Designing a minibinder against an IrrE N-terminal-like domain-containing protein

Target sequence: MRKVRGKNIKLRVKNLIEKYNTRNPYELCRRLKITIICRDLGKPKGWFQKVLRRKYIFLNEKLDEYSKLIVLCHELGHAILHNSEKIGFMKMNFLNYTSELENEANEFGAELMKFQEEVSYEVARNCDLGLQVLEEMKRYVKY

Starting binder sequence: SREKEFNKLAKKLVDKMRKMLEKNGGTYTKKDEKEIRKDTKKIAKKFGLPARNLYYILIAEAEQ

All structures and outcomes here are computed predictions, not laboratory measurements.

The starting design, our first reference for comparison, cannot be placed reliably on the target, so its Ala60 in helix 3 has no defined partner. What does the mutation A60H do?

Result: The modelled interface improves greatly, and this variant becomes the reference. His60 lies against target Thr35 and Tyr56 and hydrogen-bonds to the tyrosine. A polar ring probably offers a foothold on these strands that alanine's methyl group cannot.

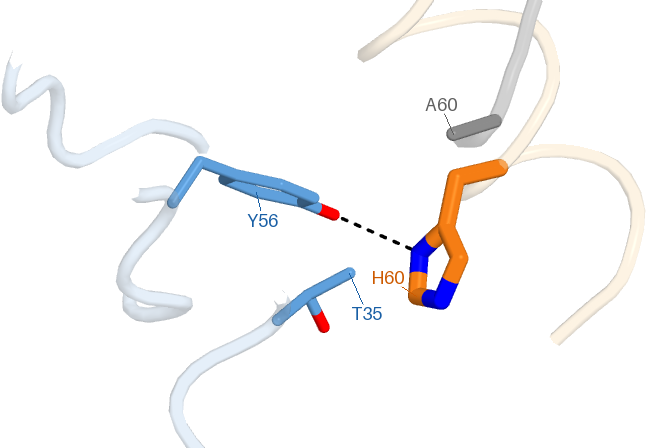
A60H near target Thr35 and Tyr56, with the old side chain gray, the new one orange and target residues blue. Only one of the repeated predictions is pictured each time, with dashes for its possible hydrogen bonds; the text goes by what most predictions agree on, which may be fewer bonds.

Binder Tyr56 rests on target Ile37, Arg39 and Phe58, and Ile57 on target Gln49, Val51, Tyr56 and Phe58. Glu61 touches target Leu52, forms a salt bridge with Arg54 and hydrogen-bonds to Tyr56. How do Y56E, I57L and E61R fare together?

Result: They are predicted to impair binding severely, and no reliable placement remains. Losing an aromatic ring and putting a positive charge beside target Arg54 are both plausible causes.

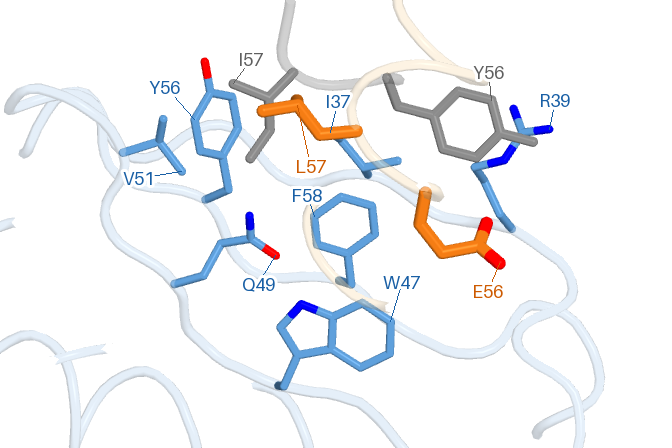
I57L and Y56E, with target Ile37, Arg39, Tyr56 and Phe58.

Binder Pro50, in the loop before helix 3, contacts target Trp47 and Met92. What follows from P50M?

Result: The modelled interaction gets weaker. Methionine keeps the Trp47 contact but misses Met92, and its flexibility may leave the loop less well shaped.

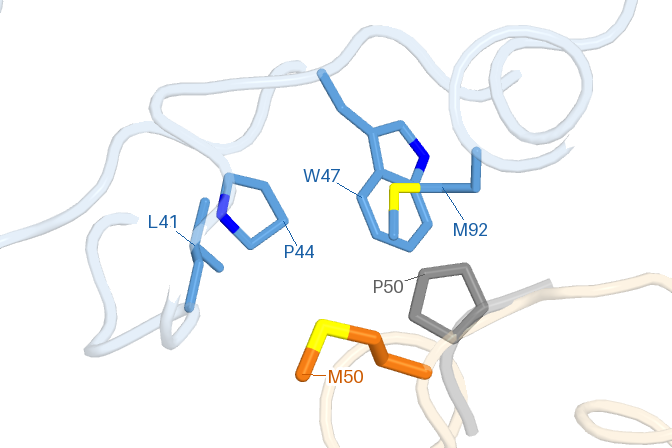
P50M, with target Leu41, Pro44, Trp47 and Met92.

Binder Arg52 has no consistent partner, while its neighbors Tyr56 and Ile57 cover the strands around target Phe58. What happens with R52H, Y56M and I57T?

Result: The set is predicted to improve binding and becomes the reference. The binder shifts, with His52 hydrogen-bonding to the backbone of target Leu41 and touching Pro44. Met56 lies on target Leu41 and Trp47, while Thr57 hydrogen-bonds to target Trp47 and contacts Gln49, Tyr56 and Phe58. Binder Glu3 also gains a salt bridge to target Lys50. The added polar bonds may seat the helix more precisely, though no single mutation can be credited.

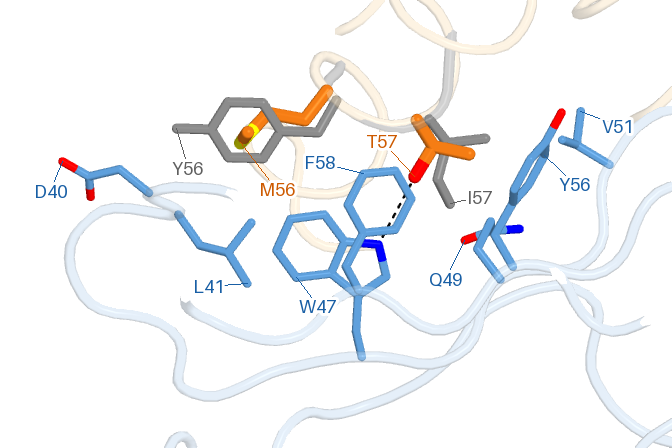
I57T and Y56M near target Leu41, Trp47 and Phe58, with the old binder overlaid on the new pose.

Binder Glu61 still pairs with target Arg54, touches Leu52 and hydrogen-bonds to Tyr56. What does removing its charge with E61Q do?

Result: The mutation is predicted to be tolerated, with little change, and the reference keeps Glu61. Glutamine loses target Arg54 but retains Leu52 and the bond to Tyr56, suggesting that the salt bridge is dispensable.

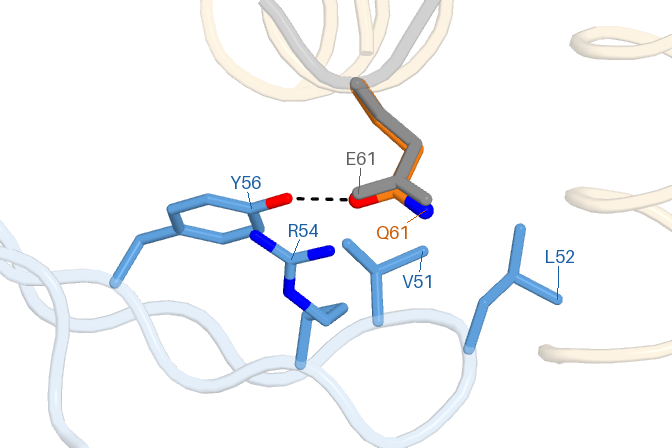
E61Q, with target Val51, Leu52, Arg54 and Tyr56.

In helix 1, binder Glu3 pairs with target Lys50, and Asn7 hydrogen-bonds to the backbone of target Leu52. In helix 3, Asn53 leans on target Trp47. What comes of E3M, N7Y and N53V?

Result: The modelled interface deteriorates sharply, leaving no dependable pose. Removing helix 1's polar anchors could be responsible, as could placing a branched valine beside the tryptophan.

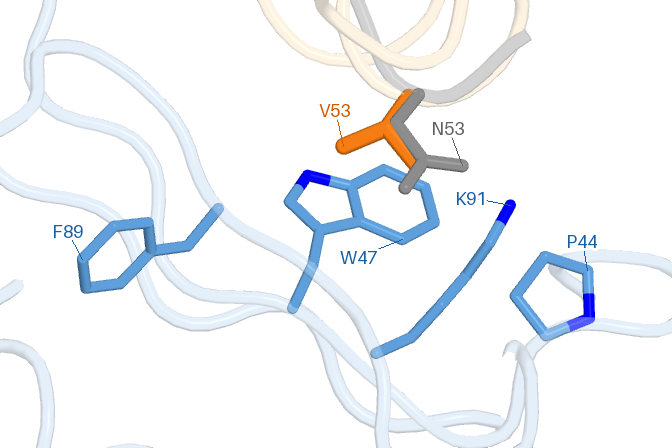
N53V overlaid on the reference pose, with target Pro44, Trp47, Phe89 and Lys91.

Binder Phe6 touches target Val51 and Ile87, and binder Phe47 in helix 2 also reaches Ile87. With Glu3, the partner of target Lys50, changed too, how do E3K, F6Y and F47Y fare?

Result: This combination is predicted to be very damaging. Tyr6 hydrogen-bonds to the backbone of target Lys50 and Tyr47 meets target Phe89, but Lys3 brings a positive charge near Lys50. Trading attraction for repulsion may outweigh the gains.

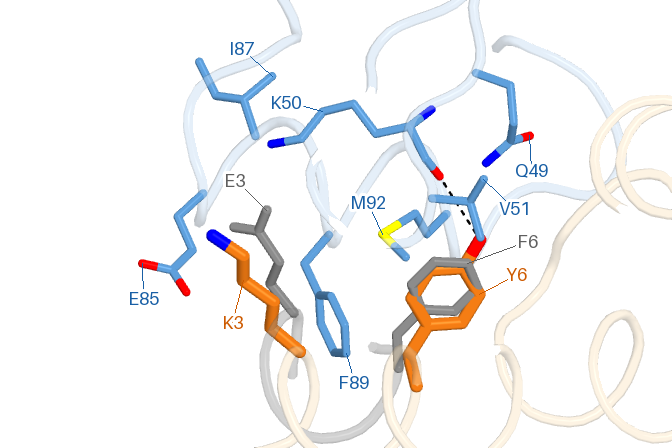
F6Y and E3K, with target Lys50, Val51, Glu85 and Ile87.

Binder Asn53 rests only on target Trp47. What does the longer, nonpolar side chain of N53M do?

Result: The modelled interaction gets much weaker. Met53 reaches target Leu41, Pro44, Trp47 and Phe58, but the binder moves. Its Glu3 loses target Lys50, His52 loses target Pro44, and Met56 loses target Leu41. One residue's extra contacts seem to come at the others' expense.

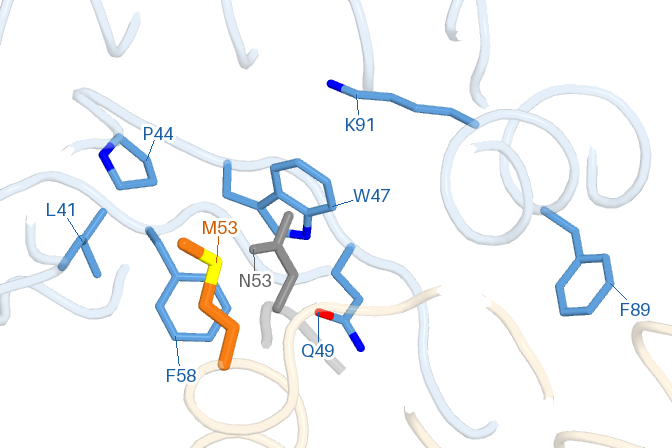
N53M, with target Leu41, Pro44, Trp47 and Phe58.

Binder His52 holds the target loop at Leu41 and Pro44, Met56 covers target Leu41 and Trp47, and Glu61 pairs with target Arg54. What about H52K, M56Y and E61R?

Result: Predicted binding is badly impaired, and the binder's position becomes uncertain. Its hold on the loop may be disrupted, and Arg61 may repel target Arg54, but these effects cannot be separated.

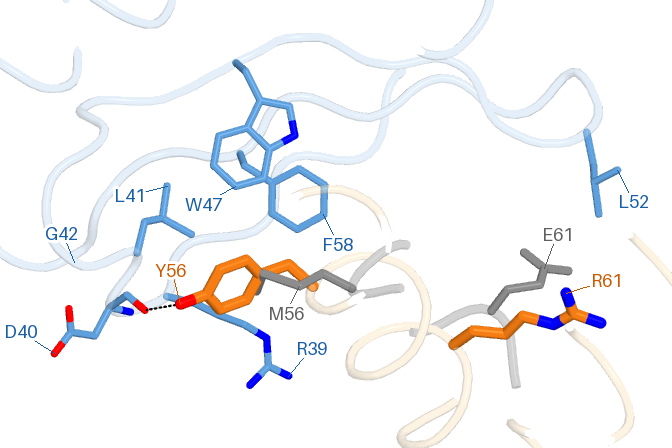
M56Y and E61R, with target Arg39, Leu41, Trp47 and Leu52.

Binder Phe6 sits on target Val51 and Ile87, Ala10 grazes that valine, and Leu49 meets target Gly88. How do the nonpolar swaps F6L, A10V and L49I turn out?

Result: The modelled interface deteriorates. In a shifted pose, Val10 reaches target Leu52, but Leu6 and Ile49 make only glancing contact, and binder Thr57 loses its hydrogen bond to target Trp47. Shape appears to matter even when chemistry is conserved.

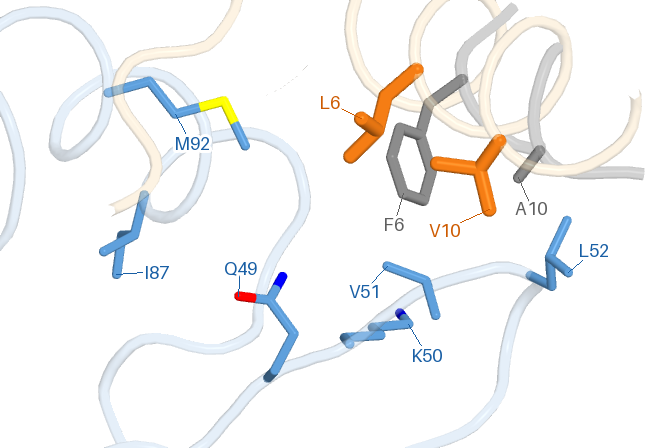
F6L and A10V, with target Lys50, Val51, Leu52 and Ile87.

Binder Ala10 just reaches target Val51, Lys11 lies along target Leu52, and Glu61 engages target Leu52, Arg54 and Tyr56. What do A10W, K11Q and E61W bring?

Result: They are predicted to impair binding. Both tryptophans find contacts, and Trp61 still hydrogen-bonds to target Tyr56, but Gln11 only skims target Leu52. The binder shifts, its Glu3 trades target Lys50 for Arg53, and its Asn7 and Thr57 lose their hydrogen bonds. The bulky rings may push it out of register.

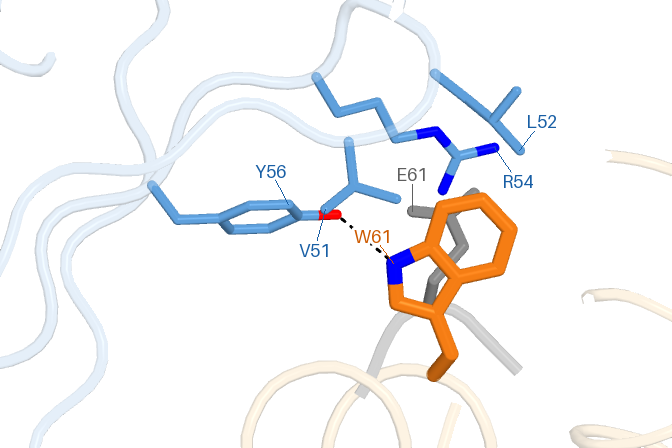
E61W, with target Val51, Leu52, Arg54 and Tyr56.

Back at binder Asn53, against target Trp47, what does N53L do?

Result: The modelled interaction gets weaker. Leu53 adds target Leu41, but binder Met56 leaves Leu41 and Trp47 for target Arg39 and Phe58, and binder His52 loses target Pro44. As with methionine, a nonpolar residue here seems to displace its neighbors.

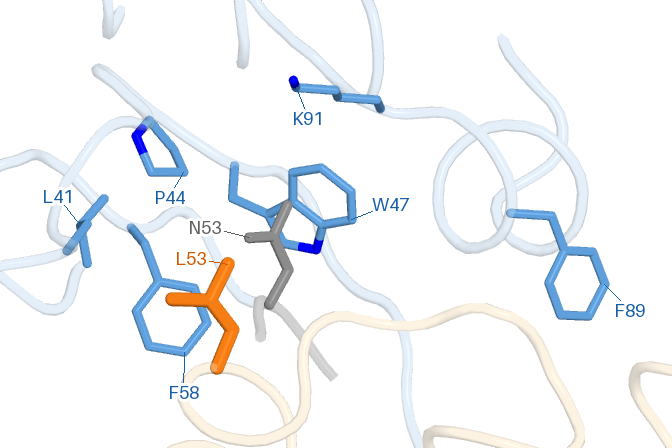
N53L, with target Leu41, Pro44, Trp47 and Phe58.

Binder Phe6 contacts target Val51 and Ile87, Thr57 hydrogen-bonds to target Trp47, and His60 lies on target Ile37 and Tyr56. What is the effect of F6M, T57I and H60R?

Result: The set is predicted to be damaging. Met6 touches target Val51 and Phe89, Ile57 gains that valine but cannot make the hydrogen bond, and Arg60 keeps only target Ile37. Binder His52 also releases the target loop, so lost polar anchoring is a likely contributor.

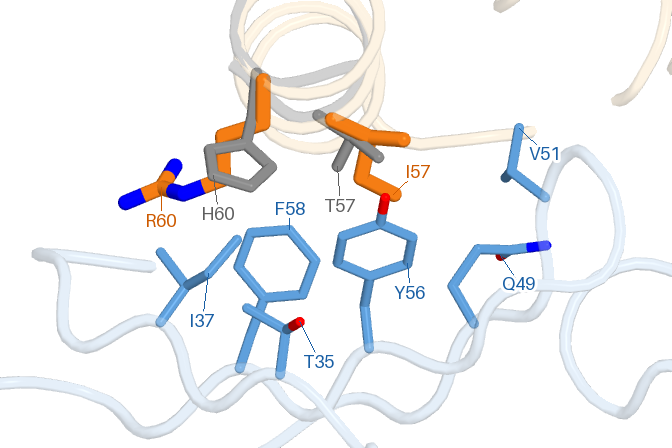
T57I and H60R near target Ile37, Tyr56 and Phe58, with the old binder overlaid on the new pose.

Binder Asn53 and Thr57 both meet target Trp47, while Leu58 brushes target Val51. How do N53D, T57M and L58V fare?

Result: The modelled interface deteriorates greatly. Asp53 forms a salt bridge with target Arg39 and a hydrogen bond to Trp47, Met57 lies across the strands, and Val58 has no lasting contact. The binder shifts, and its His52 and Met56 leave target Leu41, which may cost more than the new bonds supply.

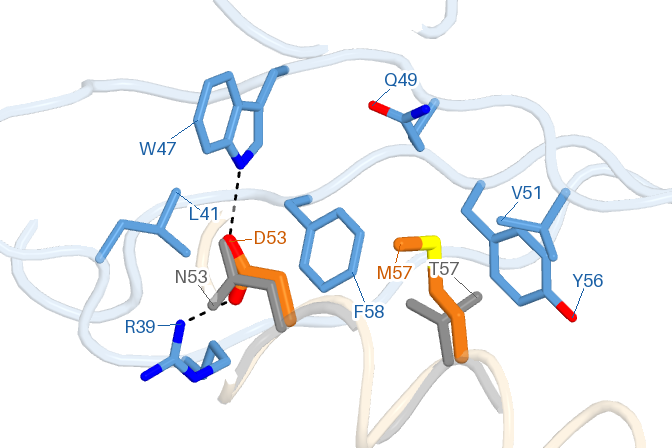
T57M and N53D near target Arg39, Trp47 and Phe58, with the old binder overlaid on the new pose.

Binder Ala10 sits at the edge of target Val51, Asn53 on target Trp47, and His60 on target Ile37 and Tyr56. What follows from A10M, N53W and H60F?

Result: The modelled interaction gets far weaker, with no credible placement. Tryptophan may crowd position 53, in keeping with the single mutations there, but there are no contacts to confirm this.

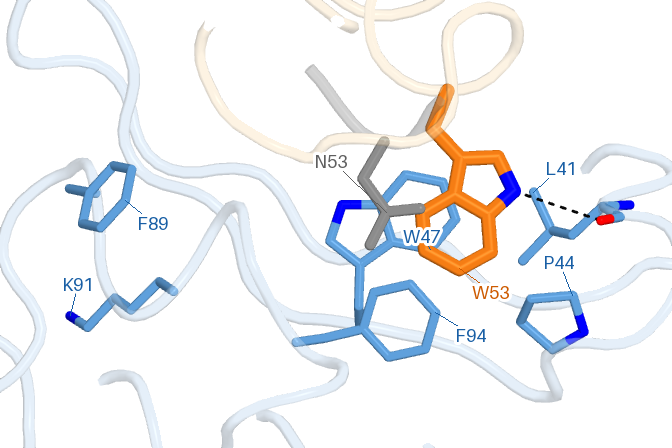
N53W, with target Leu41, Pro44, Trp47 and Phe89.

Binder Arg18 lies near the similarly charged target Arg54, Ile36 in helix 2 has no regular target partner, and Leu49 touches target Gly88. What do R18K, I36A and L49F do?

Result: They are predicted to be advantageous and are carried forward. Phe49 spans target Gln49 and Gly88, while Lys18 and Ala36 make no stable target contact. Binder His60 adds target Phe58, and binder Glu63 gains a salt bridge to target Arg39. Fuller loop packing and reduced repulsion may both help, though neither is tested alone.

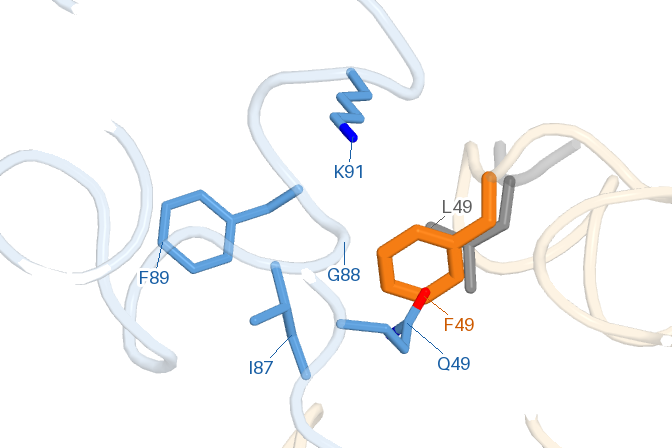
L49F, with target Gln49, Ile87, Gly88 and Phe89.

The best design overall carries R18K, I36A, L49F, R52H, Y56M, I57T and A60H. Its interface is confidently modelled, and its predicted binding is far better than the start's.

Final sequence: SREKEFNKLAKKLVDKMKKMLEKNGGTYTKKDEKEARKDTKKIAKKFGFPAHNLYMTLIHEAEQ

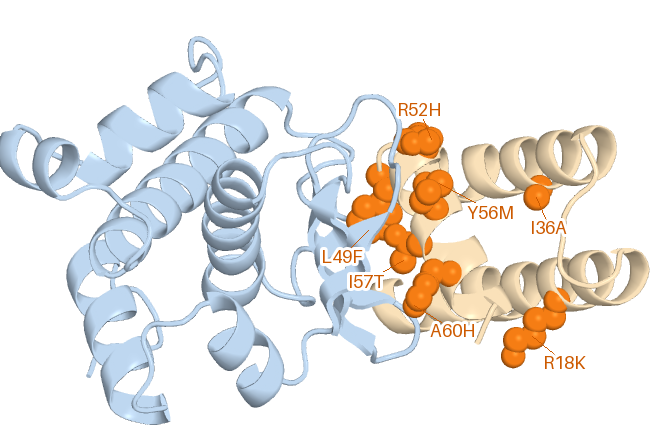
The final complex, with the target pale blue, the binder pale orange and side chains that differ from the start as orange spheres.

The predictions favor a binder whose helix 3 combines packing with well-placed hydrogen bonds. That means histidine at 52 for the backbone of target Leu41, small neutral asparagine at 53 and flexible methionine at 56 against target Trp47, and threonine at 57 to hydrogen-bond to that ring. Histidine at 60, the only gain traced to a single mutation, covers target Ile37, Tyr56 and Phe58. Position 61 accepts glutamate or glutamine as a partner for target Tyr56, and Glu63 complements target Arg39.

Around this helix, the favored binder has an aromatic ring at loop position 49 and proline at 50. Helix 1 supplies an acid at 3 for target Lys50, phenylalanine at 6 for target Val51 and asparagine at 7 for the backbone of target Leu52.

The predictions most clearly disfavor larger nonpolar residues at 53. Combined mutations also argue against positive charges facing target Lys50 or Arg54, and against added bulk that wins local contacts while dislodging existing hydrogen bonds.